Target, a YdhG-like domain-containing protein from Actinomycetota: MDPVQEYVDAVAPGHRPLFDRVNGLILEEFPQASVALSYGMPTYRVEKRRLHIGVWQHGVSIYGWGTDRDGGFSSRHPTLISGKATIRLRSTDMAAVSDEELRALIRAALSP

Starting binder, a nanobody (VHH): EVQLLESGGGEVQPGGSLRLSCAASGFAVSDSVLSWYRQAPGKQREWVSIISKTGNTGYAESVKGRFTISRDNAKNTLYLQMSSLRAEDTAVYYCARALRPYLALRSSTYSYYWGQGTLVTVKP

The site on the target includes helical residues (V4, Q5, V8, R16, F19, N23, L27, E28, E29), loop residues (D2, P31, Q32, A33, E47) and the strand residues S34 and V35. Numbering runs sequentially along each chain and follows no antibody scheme. All structures and effects on binding are computed, so they are presumably reasonable estimates, but none is a measurement. Each trial makes substitutions in the reference, the best binder so far, and is compared with it.

Trial 1 makes T54G/L105V, in CDR2 and CDR3. The starting binder has no reliable placement on the target, so the old residues have no contacts to describe. The variant ranks higher and becomes the reference. The G54 backbone hydrogen bonds to target E28, while V105 finds no consistent partner. Glycine may let CDR2 turn its backbone toward the glutamate, although the two substitutions are not tested separately.

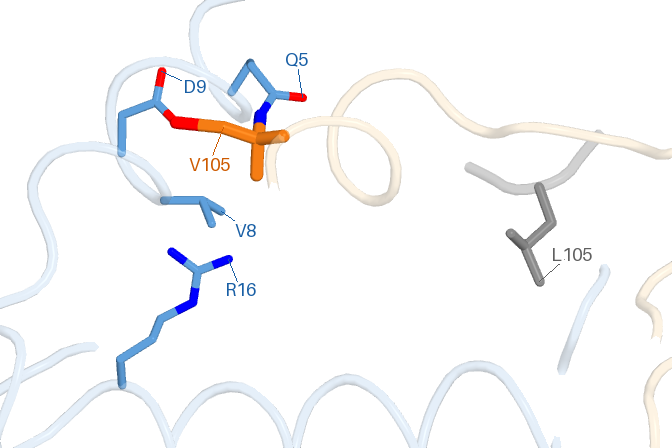
L105V near target Q5, V8, D9 and R16, with the old binder overlaid on the new pose; in close-ups the old side chain is gray, the new one orange and target residues blue. The close-ups each come from a single predicted structure, whose polar contacts are dashed; the discussion ignores those that don't recur across predictions.

Trial 2 changes CDR3 with L99R/Y102V/A104N. Of the old residues, only Y102 reaches the target with any regularity, brushing Q5, V8, N23 and L27. Predicted affinity is higher, and all three substitutions carry forward. The binder shifts its pose: N104 hydrogen bonds to the backbone of target V35, and the unchanged L103 settles against target V8. V102 only grazes target L27, and R99 has no persistent contact. The smaller residue at 102 and the new hydrogen bond may together seat the loop better.

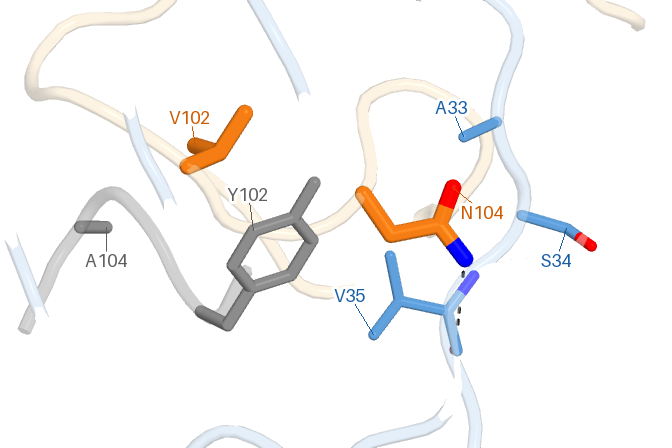
Y102V/A104N with target A33, S34 and V35, the old binder overlaid on the new pose.

Trial 3 combines V33I/V105A/S111V. V33 in CDR1 and S111 in CDR3 have no regular target partner, and V105 lightly touches target P31. The set is computed to be favorable and gives the next reference. I33 and V111 still make no steady contact, and A105 skims target L27 and P31. New hydrogen bonds appear elsewhere, from the binder's V102 backbone to target N23 and from binder Y110 to target Q5, which suggests an indirect effect on how CDR3 sits.

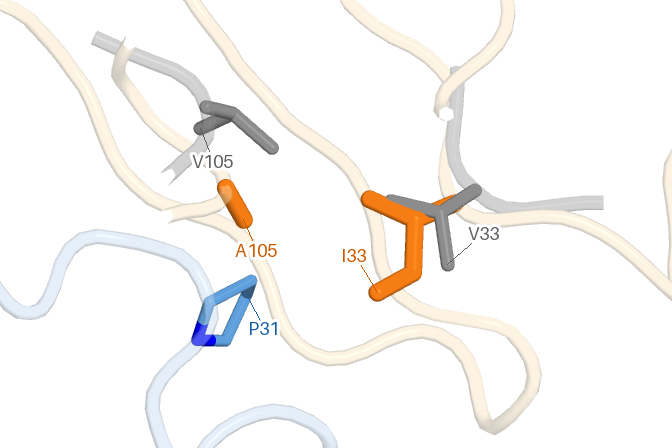
V105A/V33I with target P31.

Trial 4 makes N104W/R106D in CDR3. N104 lies against target V35 and R106 against target Q32, each hydrogen bonding to its partner's backbone. The result is a large predicted loss, and the reference stands. The variant cannot be placed with confidence. Tryptophan may be too bulky beside the target strand, and aspartate cannot donate a hydrogen bond as arginine does, so either could contribute.

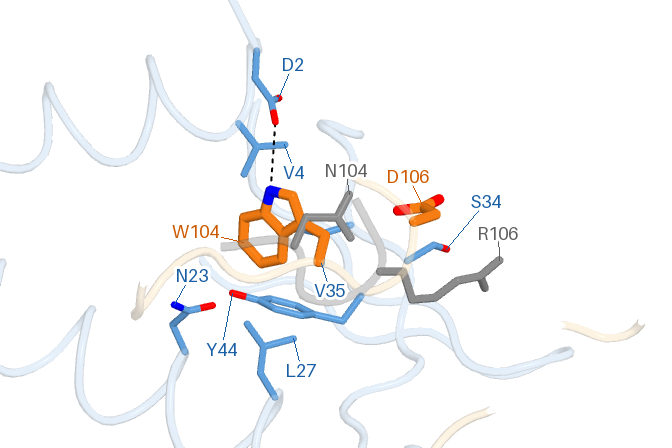
N104W/R106D with target D2, V4, N23, L27, S34, V35 and Y44.

Trial 5, N104F/R106T, replaces the same two partners of target V35 and Q32. It ranks far lower and is dropped. F104 rests against target V4 and V35, and T106 against target Q32, but both hydrogen bonds to the backbone are gone. Binder L103 also loses target V4. The new packing apparently does not make up for what it displaces.

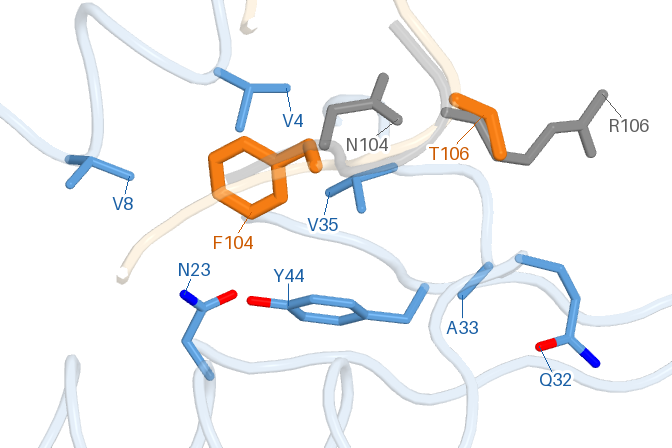
N104F/R106T with target V4, V8, N23, Q32, A33, V35 and Y44.

In trial 6 the substitutions are L103I/N104R. L103 sits against V4, Q5 and V8 on a target helix, next to the bond between N104 and target V35. Predicted affinity is much lower. R104 keeps the hydrogen bond to the V35 backbone, contacts target V4 and even adds a salt bridge to target D2. However, I103 retains only target V8, and framework W47 loses target Q32. Isoleucine branches closer to the backbone and may fit the helix less well, or the long arginine may displace its neighbors.

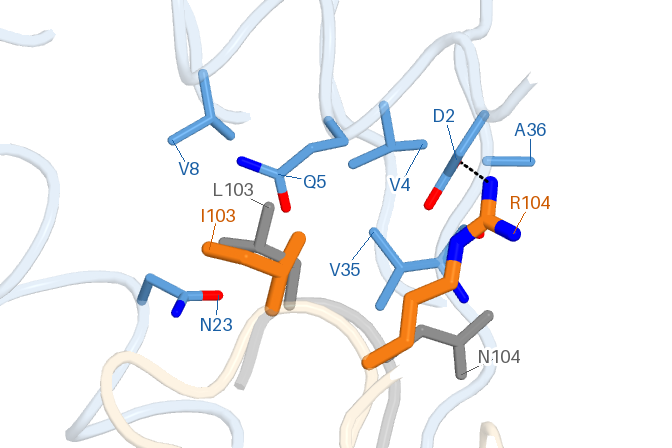
L103I/N104R with target D2, V4, Q5, V8 and V35.

Trial 7 moves to CDR2 with K53Y/G58Q. K53 hydrogen bonds through its backbone to target E28, and G58 grazes target Q32. The pair is predicted to destabilize the complex greatly, and no dependable pose emerges. A side chain at 58 or a ring at 53 might crowd the interface, but the contacts do not settle the cause.

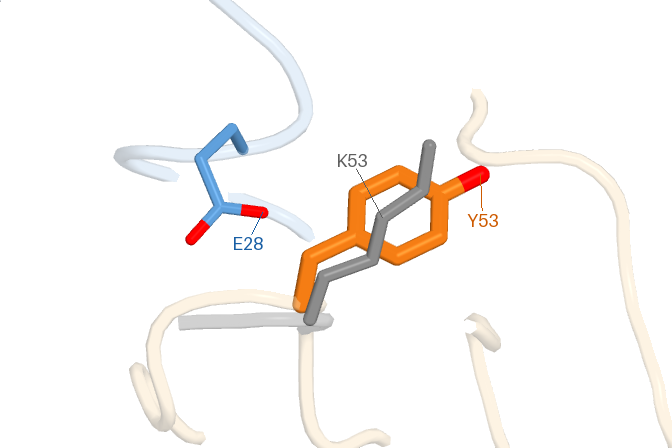
K53Y beside target E28, the variant overlaid on the earlier design's pose.

Trial 8 makes S52T/K53D, also in CDR2. S52 hydrogen bonds to both the backbone and the side chain of target E28 and nestles against E28 and P31, while the K53 backbone also bonds to E28. This variant ranks far below the reference and has no reliable placement. Threonine's extra methyl may not fit the close approach that serine makes, and an aspartate at 53 could repel the target glutamate.

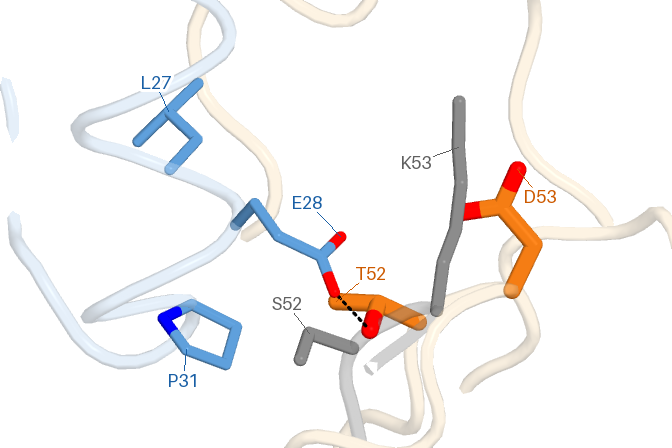
S52T/K53D with target L27, E28 and P31.

Trial 9 is R99H/N104W in CDR3, where R99 brushes target Q5 and N104 bonds to the backbone of target V35. It is computed to be strongly unfavorable. H99 has no lasting contact, and W104 lies against target V4 instead of V35. Binder Y110 gains packing with target Q5, but W47 loses target Q32 and L103 loses target V4. As with phenylalanine, a ring at 104 seems to compete with L103 for that valine.

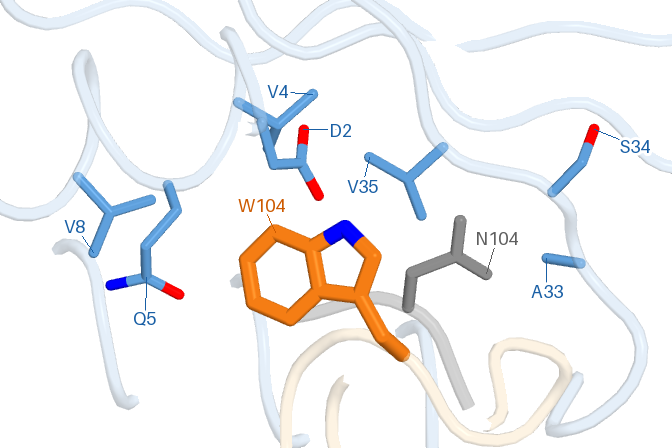
N104W with target D2, V4, Q5, V8, A33, S34 and V35.

Trial 10 makes L34M/T57A. Binder L34 in CDR1 has no consistent target contact, and T57 in CDR2 only skims target P31 and Q32. Predicted affinity is about the same, so the reference is kept. M34 likewise has no steady partner, A57 grazes target Q32, and binder N56 loses its packing with target P31. These modest changes probably matter little because neither side chain carries much of the interface.

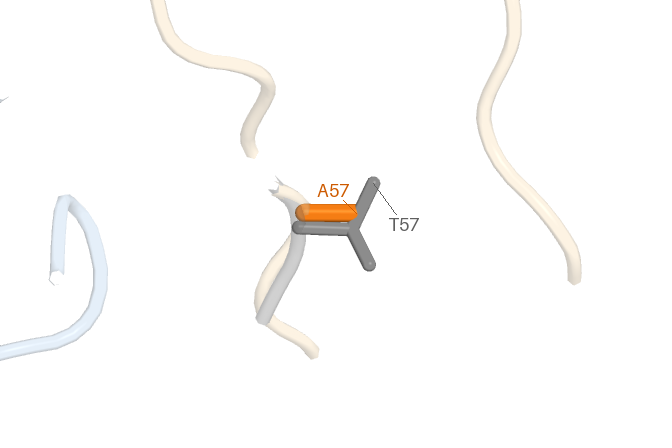
T57A, with no target residue close enough to be drawn.

Trial 11 makes N104Y/R106S/Y110S in CDR3. N104 and R106 bond to the target backbone at V35 and Q32, and Y110 hydrogen bonds to target D2 and Q5. A large predicted loss follows. Y104 now lies against target L27, and neither serine keeps a regular contact. Losing the polar contacts of all three positions is a likely cause, though their shares cannot be separated.

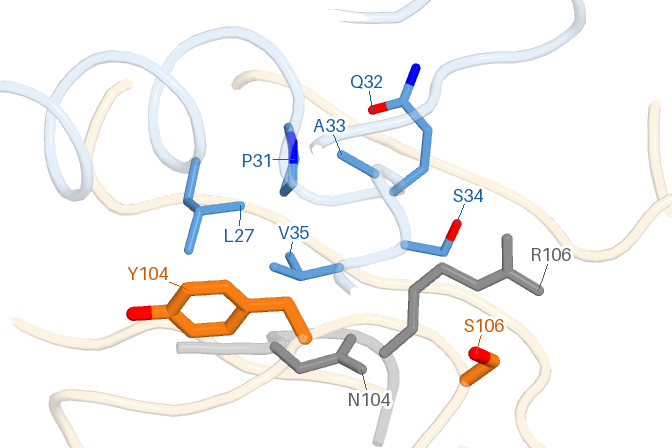
N104Y/R106S with target L27 and P31 through V35.

Trial 12 is V102K/R106G. The V102 backbone hydrogen bonds to target N23, and R106 holds target Q32. The variant ranks much lower, and its position on the target is uncertain. Lysine may bring a charge too near the nonpolar target L27, while glycine removes the side chain at 106 and may loosen CDR3.

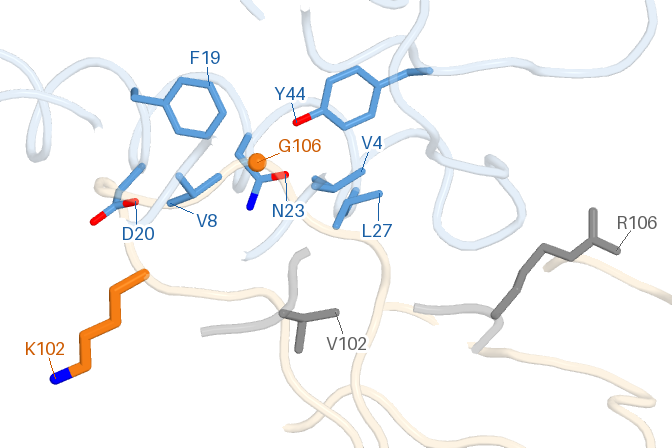
R106G/V102K with target V4, V8, F19, D20, N23, L27 and Y44, the variant overlaid on the earlier design's pose.

Trial 13 combines I50T/R106N/Y110N. I50 in CDR2 covers target P31 and Q32, R106 also meets Q32, and Y110 bonds to target D2 and Q5. Together the substitutions are predicted to destabilize the complex severely. No trustworthy pose remains, plausibly because smaller side chains withdraw support from both the target loop and its N-terminal region.

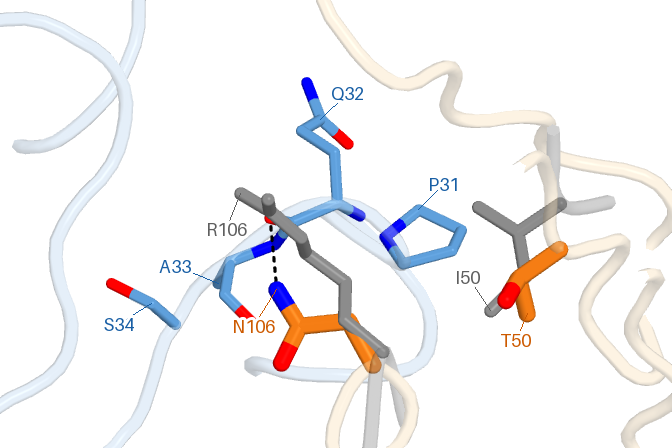
R106N/I50T with target P31, Q32, A33 and S34.

Trial 14 makes R100K/V102L/R106G in CDR3. R100 has no steady partner, whereas V102 bonds to target N23 and R106 to target Q32. Predicted affinity is far lower. K100 and G106 make no consistent contact, and L102 merely grazes target L27. Binder P101 and A105 gain packing with target L27 and Q32 respectively, but L103 leaves target V4 and V8, and Y110 loses its bond to target D2. The loop appears to rearrange at the expense of its hold on the helix.

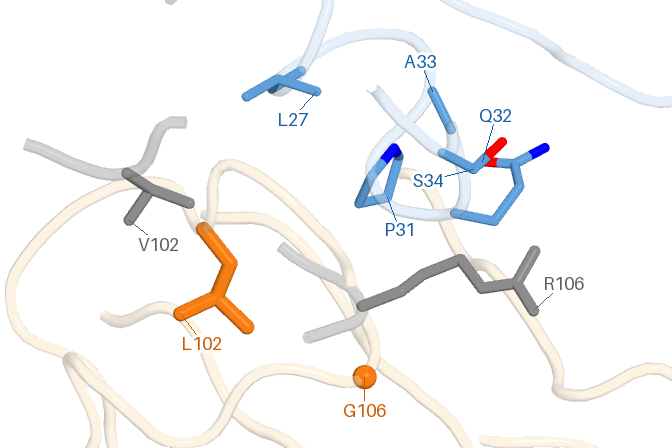
R106G/V102L with target L27, P31, Q32, A33 and S34.

Trial 15 is R100K/R106I. Again R100 has no regular contact, and R106 lies along target Q32 and bonds to its backbone. This is a predicted gain, and the variant becomes the reference. I106 gives up the hydrogen bond but packs against both Q32 and S34 of the target, while K100 has no steady partner. Binder N56 trades its packing with target P31 for a hydrogen bond to target E28. Nonpolar packing at 106 can apparently replace the arginine's bond, although a contribution from R100K is not excluded.

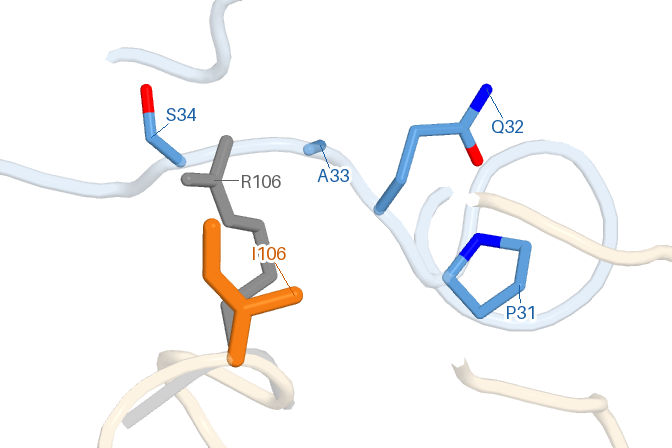
R106I with target P31, Q32, A33 and S34.

Trial 16 makes T57A/S107R. T57 lightly touches target P31 and Q32, and S107 in CDR3 has no persistent contact. The pair is computed to be highly unfavorable and is not kept. The variant has no reliable pose. Because T57A is tolerated in trial 10, S107R is the likelier cause, perhaps through crowding or a change in loop shape, but the backgrounds differ and the old contacts do not explain the loss.

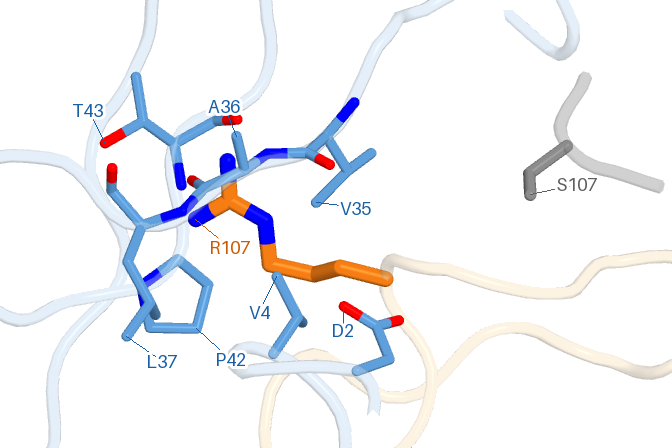
S107R with target D2, V4, V35, A36, L37, P42 and T43, the variant overlaid on the earlier design's pose.

The best design overall comes from trial 15 and carries V33I/T54G/L99R/R100K/Y102V/A104N/L105A/R106I/S111V. It ranks far higher than the start, and its interface is predicted with confidence.

Final sequence: EVQLLESGGGEVQPGGSLRLSCAASGFAVSDSILSWYRQAPGKQREWVSIISKGGNTGYAESVKGRFTISRDNAKNTLYLQMSSLRAEDTAVYYCARARKPVLNAISSTYVYYWGQGTLVTVKP

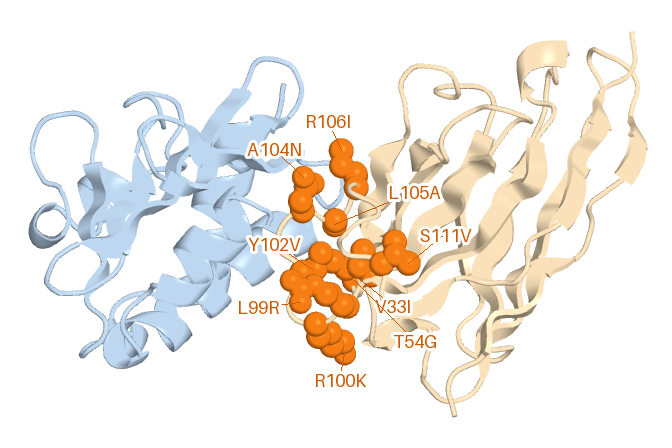
The final complex, with the target pale blue, the binder pale orange and side chains that differ from the start as orange spheres.

The predictions favor a binder that surrounds target E28 with CDR2 hydrogen bonds, from the small polar S52 and N56 and the backbones of K53 and G54. Beside them, hydrophobic I50 covers target P31 and Q32, and W47 also meets Q32. Framework K64 adds a salt bridge to target E47.

In CDR3 they favor leucine at 103 against target V4, Q5 and V8, a compact asparagine at 104 bonding to the backbone of target V35, and nonpolar isoleucine at 106 over target Q32 and S34. V102 offers its backbone to target N23, Y110 hydrogen bonds to target D2 and Q5, and R99 reaches Q5 as well.

The predictions disfavor designs with an aromatic residue or arginine at 104, glycine or a short polar or acidic residue at 106, a small residue at 110, or arginine at 107. The same holds for those with longer side chains at 102, L103I, I50T, S52T/K53D or K53Y/G58Q. Every trial changes more than one position, so these preferences are inferences from combinations, best supported where the pattern recurs, at 104 and 106.